# Mutational analysis of a nanobody designed against ribosomal protein bS16

The target was small ribosomal subunit protein bS16 from Gammaproteobacteria.

Target sequence: MLNIKLSKIGRKNKISYRIVVASSKSSKNSKFIEKIGFFNPFDKKNQFNININRFIYWKKCGSKISNRVKFIINKFHYLK

Starting nanobody, numbered sequentially along the chain: QVQLQESGGGLVQAGGSLRLSCAASGSSFRTYDFGWYRQAPGKQRELVAVIIGERAALADSVKGRFTISRDNAKNTVYLQMDSLRPEDTAVYYCNAFYLLDTDEDYWGQGTQVTVSS

Co-folded model of the target and the binder:
């Protein structure tokens, strides 16, 4: 089962995230198939980006979208 | 549910232009996101362009040449195709879906685009 989720990077006082496609069966926390974006909550000028075409591709492959990723997309896309 | 009908395909010389239309019937047009896909003979169907609400994104292979838009008053989605190449020859399909929901995925019957050299 594939997931589209946040992958934590950086230090505890400056946490950033990559948005990644990963297998739910992976035992390695850093193992992922593709990086498709980022979420940097402390960078107000460049907080969020996602490659929408790659997101749609993996969604149509059956990937589960984490609730945190759904929330961020809704917040920054003004679409729904 | 929504029904989709593509039109505007045809034969065009390389370097030419076509505009595809996707007419949607149903009361929910404004709630859907839309995409254009294409499938050439012997190849897998591939995403060409999407419009998520009012925000468009193009596949790299068509950036700068294709434009996707929607007209909510006419319940129609467009794909403007400029600087056409023989590699753009395919059946083009309109797709209605919701970006964050998994269960609604509607397709038209397709329209043929043929680009001659």
């Amino acid at each position: 089962m594939l997931n589209i989720k946040l992958s934590k990077i950086g230090r505890k006082n400056k946490i950033s995230y990559r948005i990644v496609v990963a297998s739910s069966k992976s035992s390695k926390n850093s193992k992922f198939i593709e990086k498709i974006g980022f979420f940097n909550p402390f960078d107000k000028k460049n907080q969020f980006n996602i490659n929408i075409n790659r997101f749609i591709y993996w969604k149509k492959c059956g990937s589960k979208i984490s609730n945190r990723v759904k929330f961020i997309i809704n917040k920054f896309h003004y679409l729904k | 549910q929504v029904q989709l009908q593509e039109s505007g395909g045809g034969l065009v010389q390389a370097g030419g232009s076509l505009r595809l239309s996707c007419a949607a019937s149903g009361s929910s047009f404004r709630t859907y996101d839309f995409g254009w896909y294409r499938q050439a003979p012997g190849k897998q169907r591939e995403l060409v362009a999407v419009i998520i609400g009012e925000r468009a994104a193009l596949a790299d292979s068509v950036k700068g040449r294709f434009t996707i838009s929607r007209d909510n008053a006419k319940n129609t989605v467009y794909l403007q195709m400029d600087s056409l190449r023989p590699e753009d020859t395919a059946v083009y399909y309109c797709n209605a879906f919701y970006l964050l929901d998994t269960d609604e995925d509607y397709w038209g019957q397709g329209t043929q685009v043929t680009v001659s050299s």

Nothing was measured in the laboratory; all structures and effects on binding are computed predictions.

## 1. Tyr98→Arg

Tyr98, in the nanobody's CDR3, hydrogen-bonded through its backbone to target Lys59. With arginine there, predicted affinity was higher, and this variant became the incumbent, the design to build on and compare against. Arg98 made the same backbone bond and no new contact, so the contacts did not explain the gain.

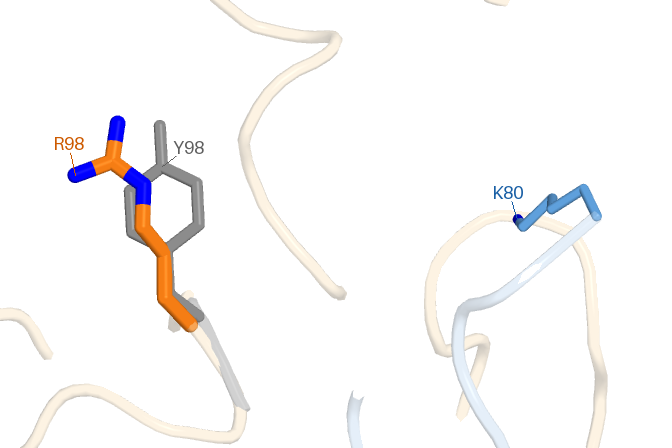
Tyr98→Arg is shown with target Lys80, with the old side chain in gray, the new one in orange and the target residue in blue. Throughout, dashed lines are the polar contacts of just the one model drawn; the text goes by what most predictions agree on, which may be fewer bonds.

## 2. Asp33→Asn + Leu58→Met

Asp33 in CDR1 hydrogen-bonded to target Tyr78, and the backbone of Leu58 in CDR2 bonded to target Asn53. The variant was predicted to bind much worse and was discarded. It could not be placed reliably on the target. Neutralizing Asp33 may have weakened the link to Tyr78, but the mutations were not tested separately.

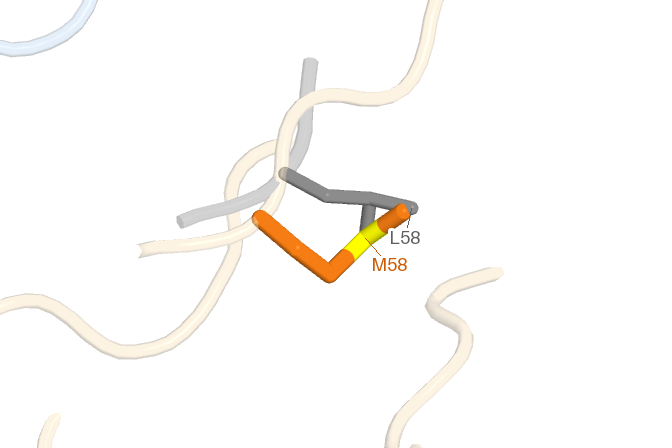
Close-up of Leu58→Met, with no target residue near enough to draw.

## 3. Arg98→Thr

The incumbent's Arg98 contacted target Lys59 by a backbone hydrogen bond. Threonine lowered predicted affinity, so arginine stayed. Thr98 kept that bond, but nanobody Asp101 lost its own backbone bond to Lys59. A short, β-branched side chain may have shifted the CDR3 loop.

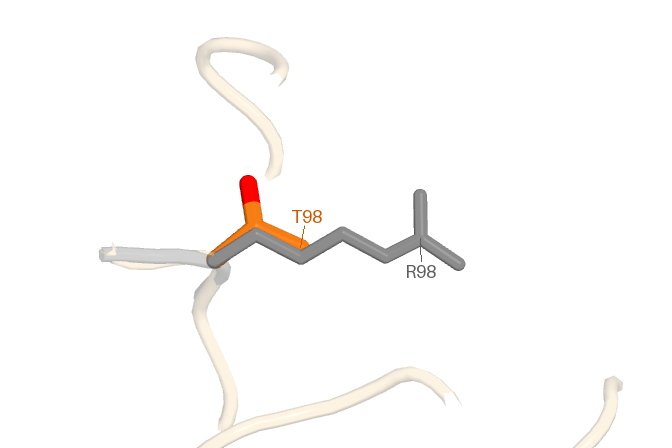
Close-up of Arg98→Thr, with no target residue in drawing range.

## 4. Leu99→Trp

Leu99 in CDR3 nestled against target Ile52, Phe55, Ile56 and Tyr78, a largely hydrophobic helical surface. Predicted affinity was far lower with tryptophan, which was rejected. No dependable binding geometry emerged, suggesting that the rigid indole was too large for the space leucine filled.

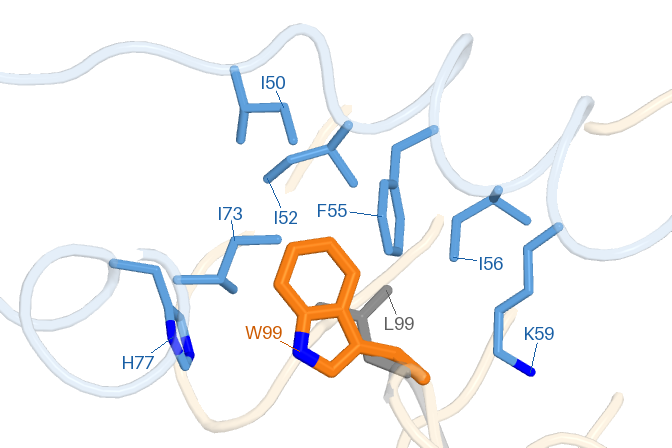
Leu99→Trp is shown among target Ile50, Ile52, Phe55, Ile56, Lys59, Ile73 and His77.

## 5. Arg98→Lys

Nanobody Arg98, with its backbone bond to target Lys59, was exchanged for lysine. Predicted affinity was essentially unchanged, and the incumbent stood. The bond persisted, and nanobody Ile52 came against target His77. Since arginine and lysine performed alike, while tyrosine and threonine trailed arginine, a long, flexible, basic side chain appeared to suit this position.

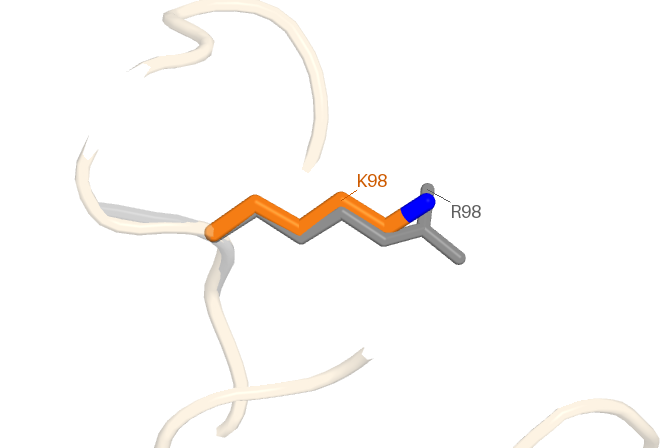
Close-up of Arg98→Lys, with no target residue close enough to include.

## 6. Thr102→Asp

Thr102 in CDR3 only grazed target Lys59 and Ser63. The aspartate variant was predicted to bind about as well and was not adopted. Asp102 found no lasting partner, although nanobody Ile52 again met target His77. Placing a negative charge near a lysine was evidently not enough to help.

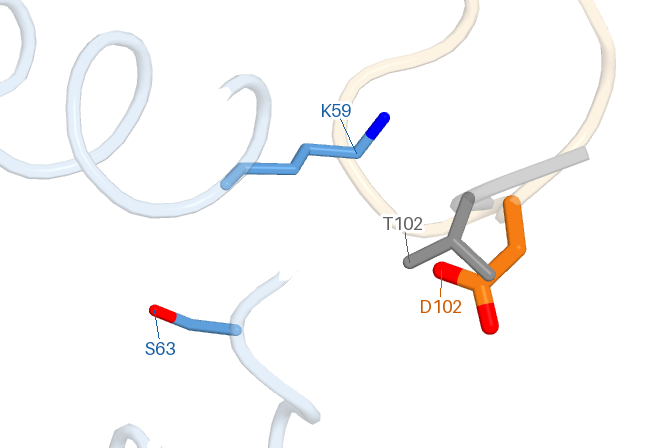
Thr102→Asp is shown with target Lys59 and Ser63.

## 7. Ala57→Ser + Leu58→Tyr

In CDR2, Ala57 brushed target Ile52 and Asn53, while Leu58 bonded to Asn53 through its backbone. Together the mutations gave higher predicted affinity, and both entered the incumbent. Ser57 added a hydrogen bond to Asn53, and Tyr58 preserved the backbone bond. A small hydroxyl side chain is a plausible partner for the asparagine amide, but the gain could not be assigned to either mutation alone.

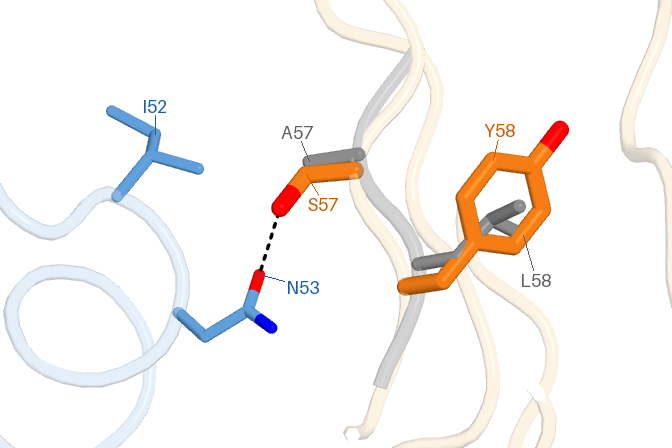
Ala57→Ser + Leu58→Tyr is shown with target Ile52 and Asn53.

## 8. Gly53→Ala

Gly53 in CDR2 had no consistent contact with the target. Alanine left predicted affinity about level, so the incumbent was unchanged. The added methyl group just reached target Tyr78, probably too lightly to matter.

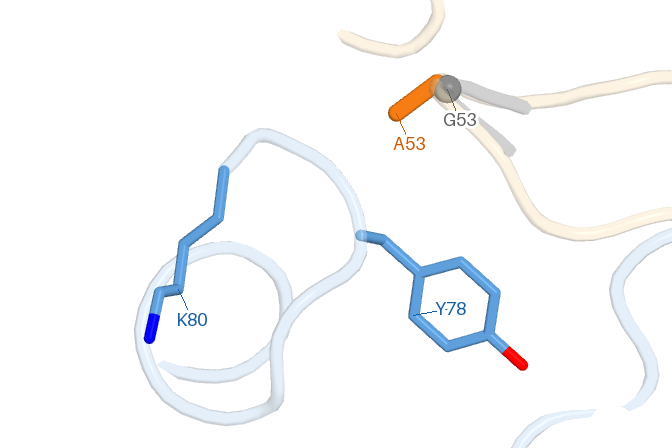
Gly53→Ala is shown with target Tyr78 and Lys80.

## 9. Arg55→Gln + Ala59→Asn

Both CDR2 residues made only glancing contacts, Arg55 with target His77 and Ala59 with target Asn53. This variant was predicted to bind worse and was set aside. Gln55 lay against His77 and hydrogen-bonded to it and to the backbone of target Phe76, while Asn59 remained marginal. Nanobody Asp33 and Ile52 gained packing with target Tyr78 and His77, respectively. However, framework Tyr37 and CDR3 Asn95 lost target Lys60, and Leu99 lost target Ile52. Gains at one edge may have come at the expense of more useful contacts.

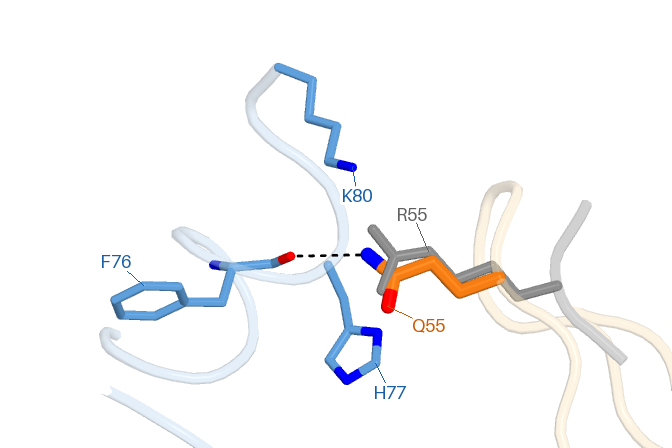
Arg55→Gln is shown with target Phe76, His77 and Lys80.

## 10. Arg55→Tyr + Asp105→Gln

Nanobody Arg55 skimmed target His77, and Asp105 in CDR3 formed a salt bridge with target Lys60. Predicted affinity was much lower, and neither mutation was kept. Tyr55 rested on His77, but Gln105 scarcely reached Lys60, which also lost its contacts with nanobody Tyr37 and Asn95. Nanobody Leu99 left target Ile52, and new contacts from Asp33, Ile52 and the Leu99 backbone did not compensate. Losing the charge pair was a likely cause, though it was not isolated.

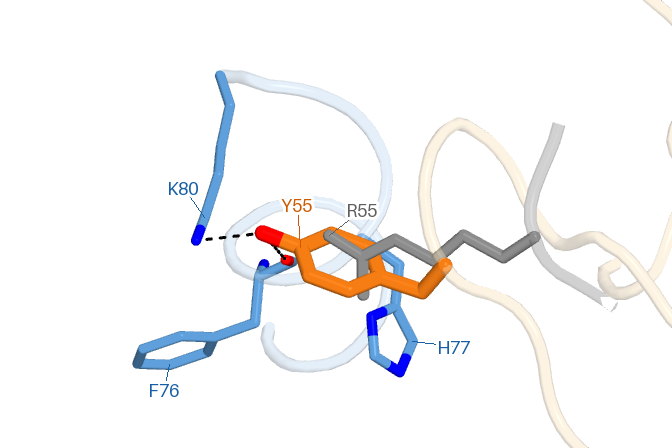
Arg55→Tyr is shown with target Phe76, His77 and Lys80.

## 11. Asp101→Ser

Asp101 in CDR3 used its backbone to hydrogen-bond to target Lys59. Serine made no appreciable difference to predicted affinity, and aspartate was retained. Ser101 formed the same bond, suggesting that the main chain mattered more here than the charge.

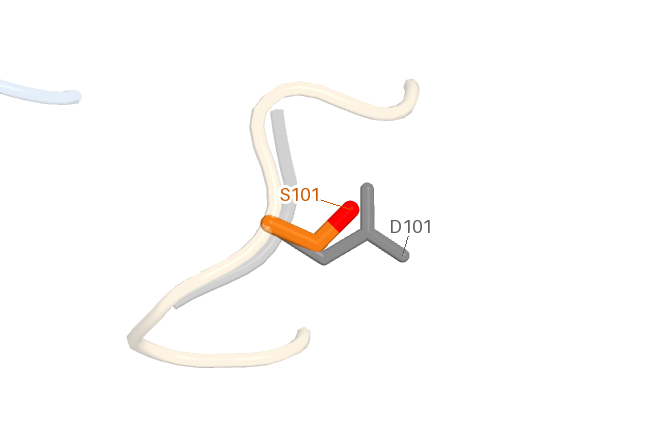
Close-up of Asp101→Ser, with no target residue near enough to draw.

## 12. Tyr58→Phe

Nanobody Tyr58 bonded to target Asn53 through its backbone. The phenylalanine variant was predicted to bind similarly and did not replace the incumbent. The backbone bond held, and nanobody Arg55 gained a hydrogen bond to target His77. The tyrosine hydroxyl thus seemed dispensable.

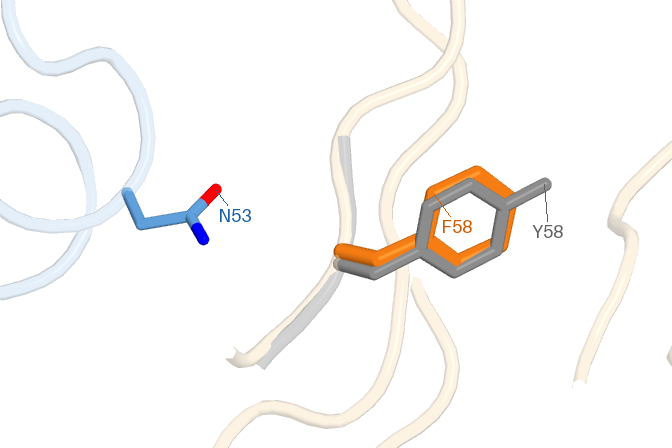
Tyr58→Phe is shown with target Asn53.

## 13. Gly53→Ala + Thr102→Tyr

Nanobody Gly53 lacked a stable target contact, and Thr102 lightly touched target Lys59 and Ser63. Predicted affinity was higher with the pair, and this variant became the incumbent. Ala53 settled against target Tyr78, while Tyr102 packed against Ile65 in a target loop and hydrogen-bonded to its backbone.

Elsewhere, nanobody Asp33 and Ile52 gained packing with target Tyr78 and Ile52, respectively. Nanobody Tyr37 switched from packing to hydrogen bonding with target Lys60, Asn95 lost its bond to that lysine, and Leu100 left target Phe55. Because Gly53→Ala alone had been neutral, Tyr102 probably drove the gain, perhaps with help from Ala53. Tyrosine offers the reach, nonpolar surface and polar tip that such a loop contact could use.

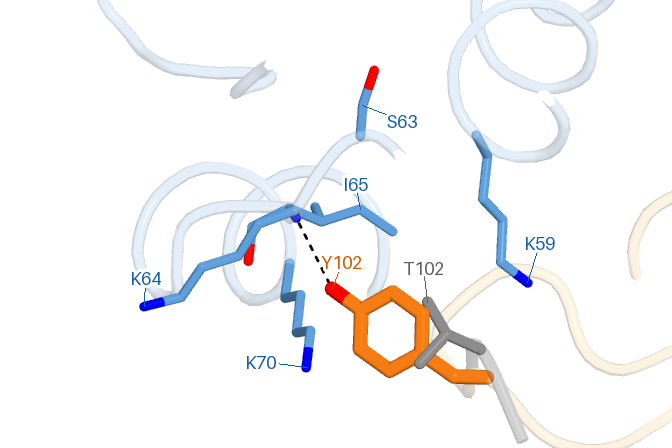
Thr102→Tyr is shown with target Lys59, Ser63, Lys64, Ile65 and Lys70.

## 14. Leu99→Trp + Asp105→Thr

Nanobody Leu99 lay against target Phe55 and Ile56 and made a backbone bond to Lys59, while Asp105 paired with target Lys60. The variant was predicted to bind far worse and was dropped. Its position on the target was uncertain. Trp99 alone had done the same in variant 4, so this result revealed little about Thr105.

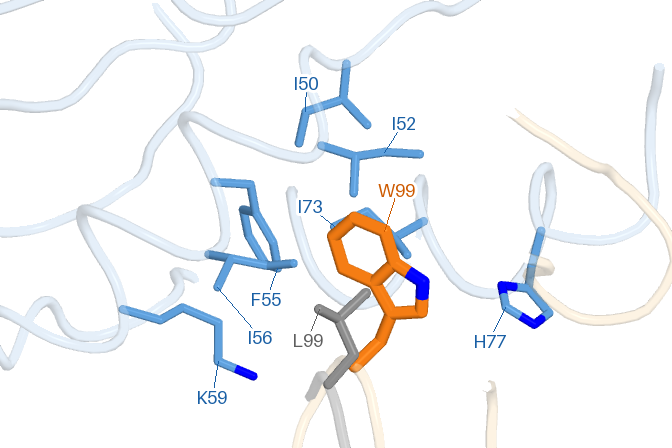
Leu99→Trp is shown among target Ile50, Ile52, Phe55, Ile56, Lys59, Ile73 and His77.

## 15. Tyr58→His + Leu100→Ile

Nanobody Tyr58 made its backbone bond to target Asn53, and Leu100 in CDR3 contacted target Lys70, Ile73, Asn74 and Tyr78. Predicted affinity was lower, leaving the incumbent in place. His58 lost the bond and only brushed Asn53, while Ile100 kept Lys70 and Ile73 but no longer met Asn74 or Tyr78. Isoleucine branches closer to the backbone and may have fitted the helix less well, although either mutation could have been responsible.

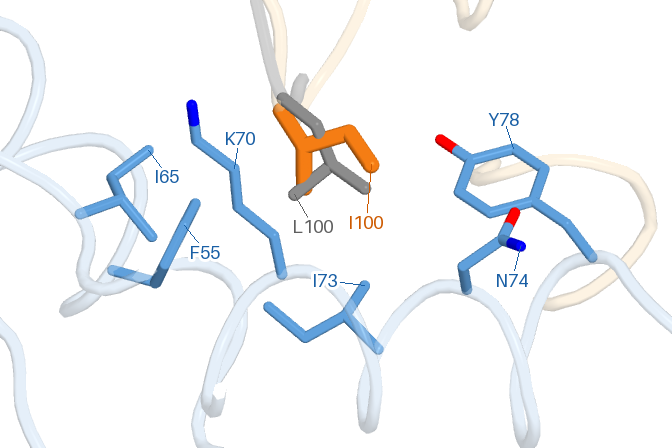
Leu100→Ile is shown with target Phe55, Ile65, Lys70, Ile73, Asn74 and Tyr78.

## 16. Tyr102→Glu

Nanobody Tyr102 rested on target Ile65 and hydrogen-bonded to its backbone. With glutamate, the design was predicted to bind worse, so tyrosine remained. Glu102 still bonded to the Ile65 backbone but packed against target Lys64 instead. Nanobody Tyr37 reverted to packing with target Lys60, the Ile52 residues of the two chains parted, and Leu99 lost its bond to target Lys59. A hydrogen bond without the aromatic contact with Ile65 appeared insufficient.

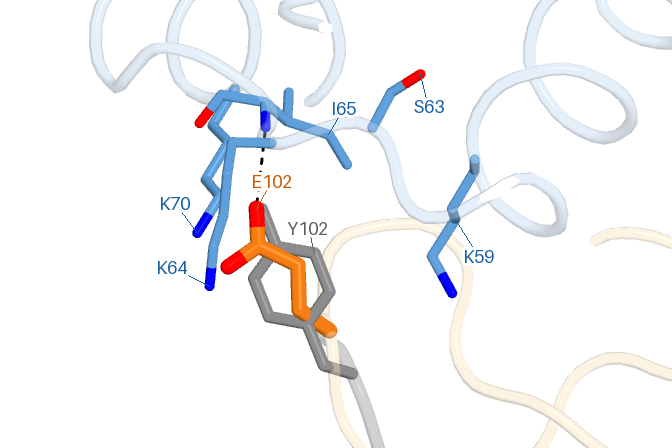
Tyr102→Glu is shown with target Lys59, Ser63, Lys64, Ile65 and Lys70.

## 17. Tyr58→Phe + Tyr102→Arg

The nanobody's Tyr58 bonded through its backbone to target Asn53, and its Tyr102 engaged target Ile65. The combination had lower predicted affinity and was not carried forward. Phe58 kept its bond, whereas Arg102 left Ile65 for the backbone of target Gly62. Nanobody Asp33 and Ile52 lost packing, Arg55 bonded to the backbone of target His77, and the earlier arrangement of Tyr37 and Asn95 around target Lys60 returned. Phe58 had been neutral in variant 12, making the loss of Tyr102 the likelier cause.

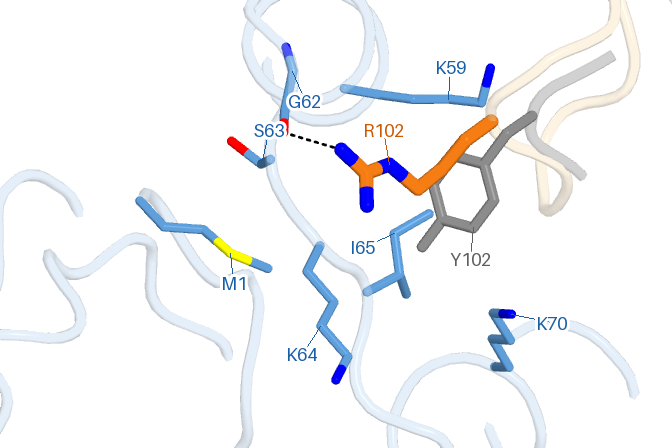
Tyr102→Arg is shown with target Met1, Lys59, Gly62, Ser63, Lys64, Ile65 and Lys70.

## 18. Leu100→Phe + Asp105→Phe

Nanobody Leu100 spanned target Lys70, Ile73, Asn74 and Tyr78, and Asp105 held the salt bridge to target Lys60. Predicted affinity was sharply lower, and the incumbent was kept. Phe100 traded Asn74 and Tyr78 for target Phe55, and Phe105 made no stable contact, although nanobody Tyr102 gained contacts with target Lys59 and Ser63. The missing salt bridge was again a plausible cause, but the altered packing at position 100 could also have contributed.

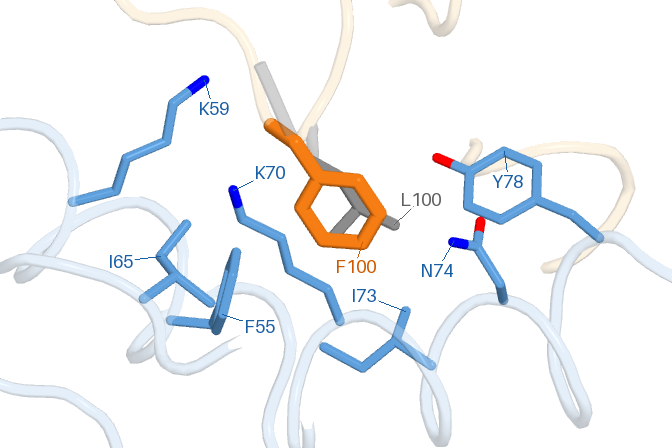
Leu100→Phe is shown with target Phe55, Lys59, Ile65, Lys70, Ile73, Asn74 and Tyr78.

## 19. Asp33→Ser

Asp33 in CDR1 both hydrogen-bonded to and lay against target Tyr78. The serine variant was predicted to bind worse and was rejected. Ser33 made no lasting contact, and nanobody Ala53 lost Tyr78 while Arg55 moved against it. Nanobody Leu99 lost its bond to target Lys59, and Tyr37 and Asn95 resumed their earlier contacts with target Lys60. Serine was probably too short to replace the carboxylate as a partner for Tyr78.

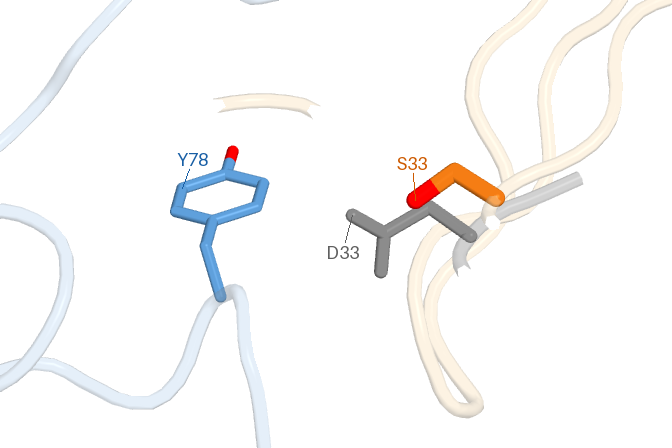
Asp33→Ser is shown with target Tyr78.

## Final design and target preferences

The best design was variant 13, which carried Gly53→Ala + Ala57→Ser + Leu58→Tyr + Tyr98→Arg + Thr102→Tyr. It was predicted to bind far better than the starting nanobody, and its interface was modelled with confidence.

Final sequence: QVQLQESGGGLVQAGGSLRLSCAASGSSFRTYDFGWYRQAPGKQRELVAVIIAERASYADSVKGRFTISRDNAKNTVYLQMDSLRPEDTAVYYCNAFRLLDYDEDYWGQGTQVTVSS

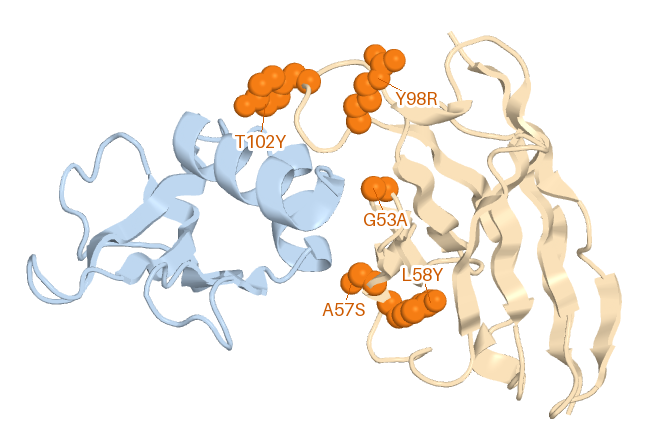
The final complex is shown with the target in pale blue, the nanobody in pale orange and the side chains that differ from the start as orange spheres.

The predictions favored a hydrophobic center of moderately sized side chains. Nanobody Val50, Phe97 and Leu99 covered target Ile56, with Leu99 also meeting Phe55, and Leu100 lay along the helix from target Lys70 to Tyr78. Tryptophan at nanobody position 99 was strongly disfavored, and isoleucine and phenylalanine at 100 appeared only in pairs with lower predicted affinity.

Around that center, the predictions favored nanobody Asp33 facing target Tyr78, Tyr102 against target Ile65, and Asp105 paired with target Lys60. Every variant that replaced Asp105 was predicted to bind far worse, though each carried another mutation. Ser57 with tyrosine or phenylalanine at 58 suited the region around target Asn53. Target Lys59 was held by the CDR3 backbone, where position 98 favored arginine or lysine and position 101 accepted aspartate or serine.

The predictions argued against shortening Asp33, exchanging Tyr102 for a charged residue, or gaining contacts near target His77 while giving up those with Lys60.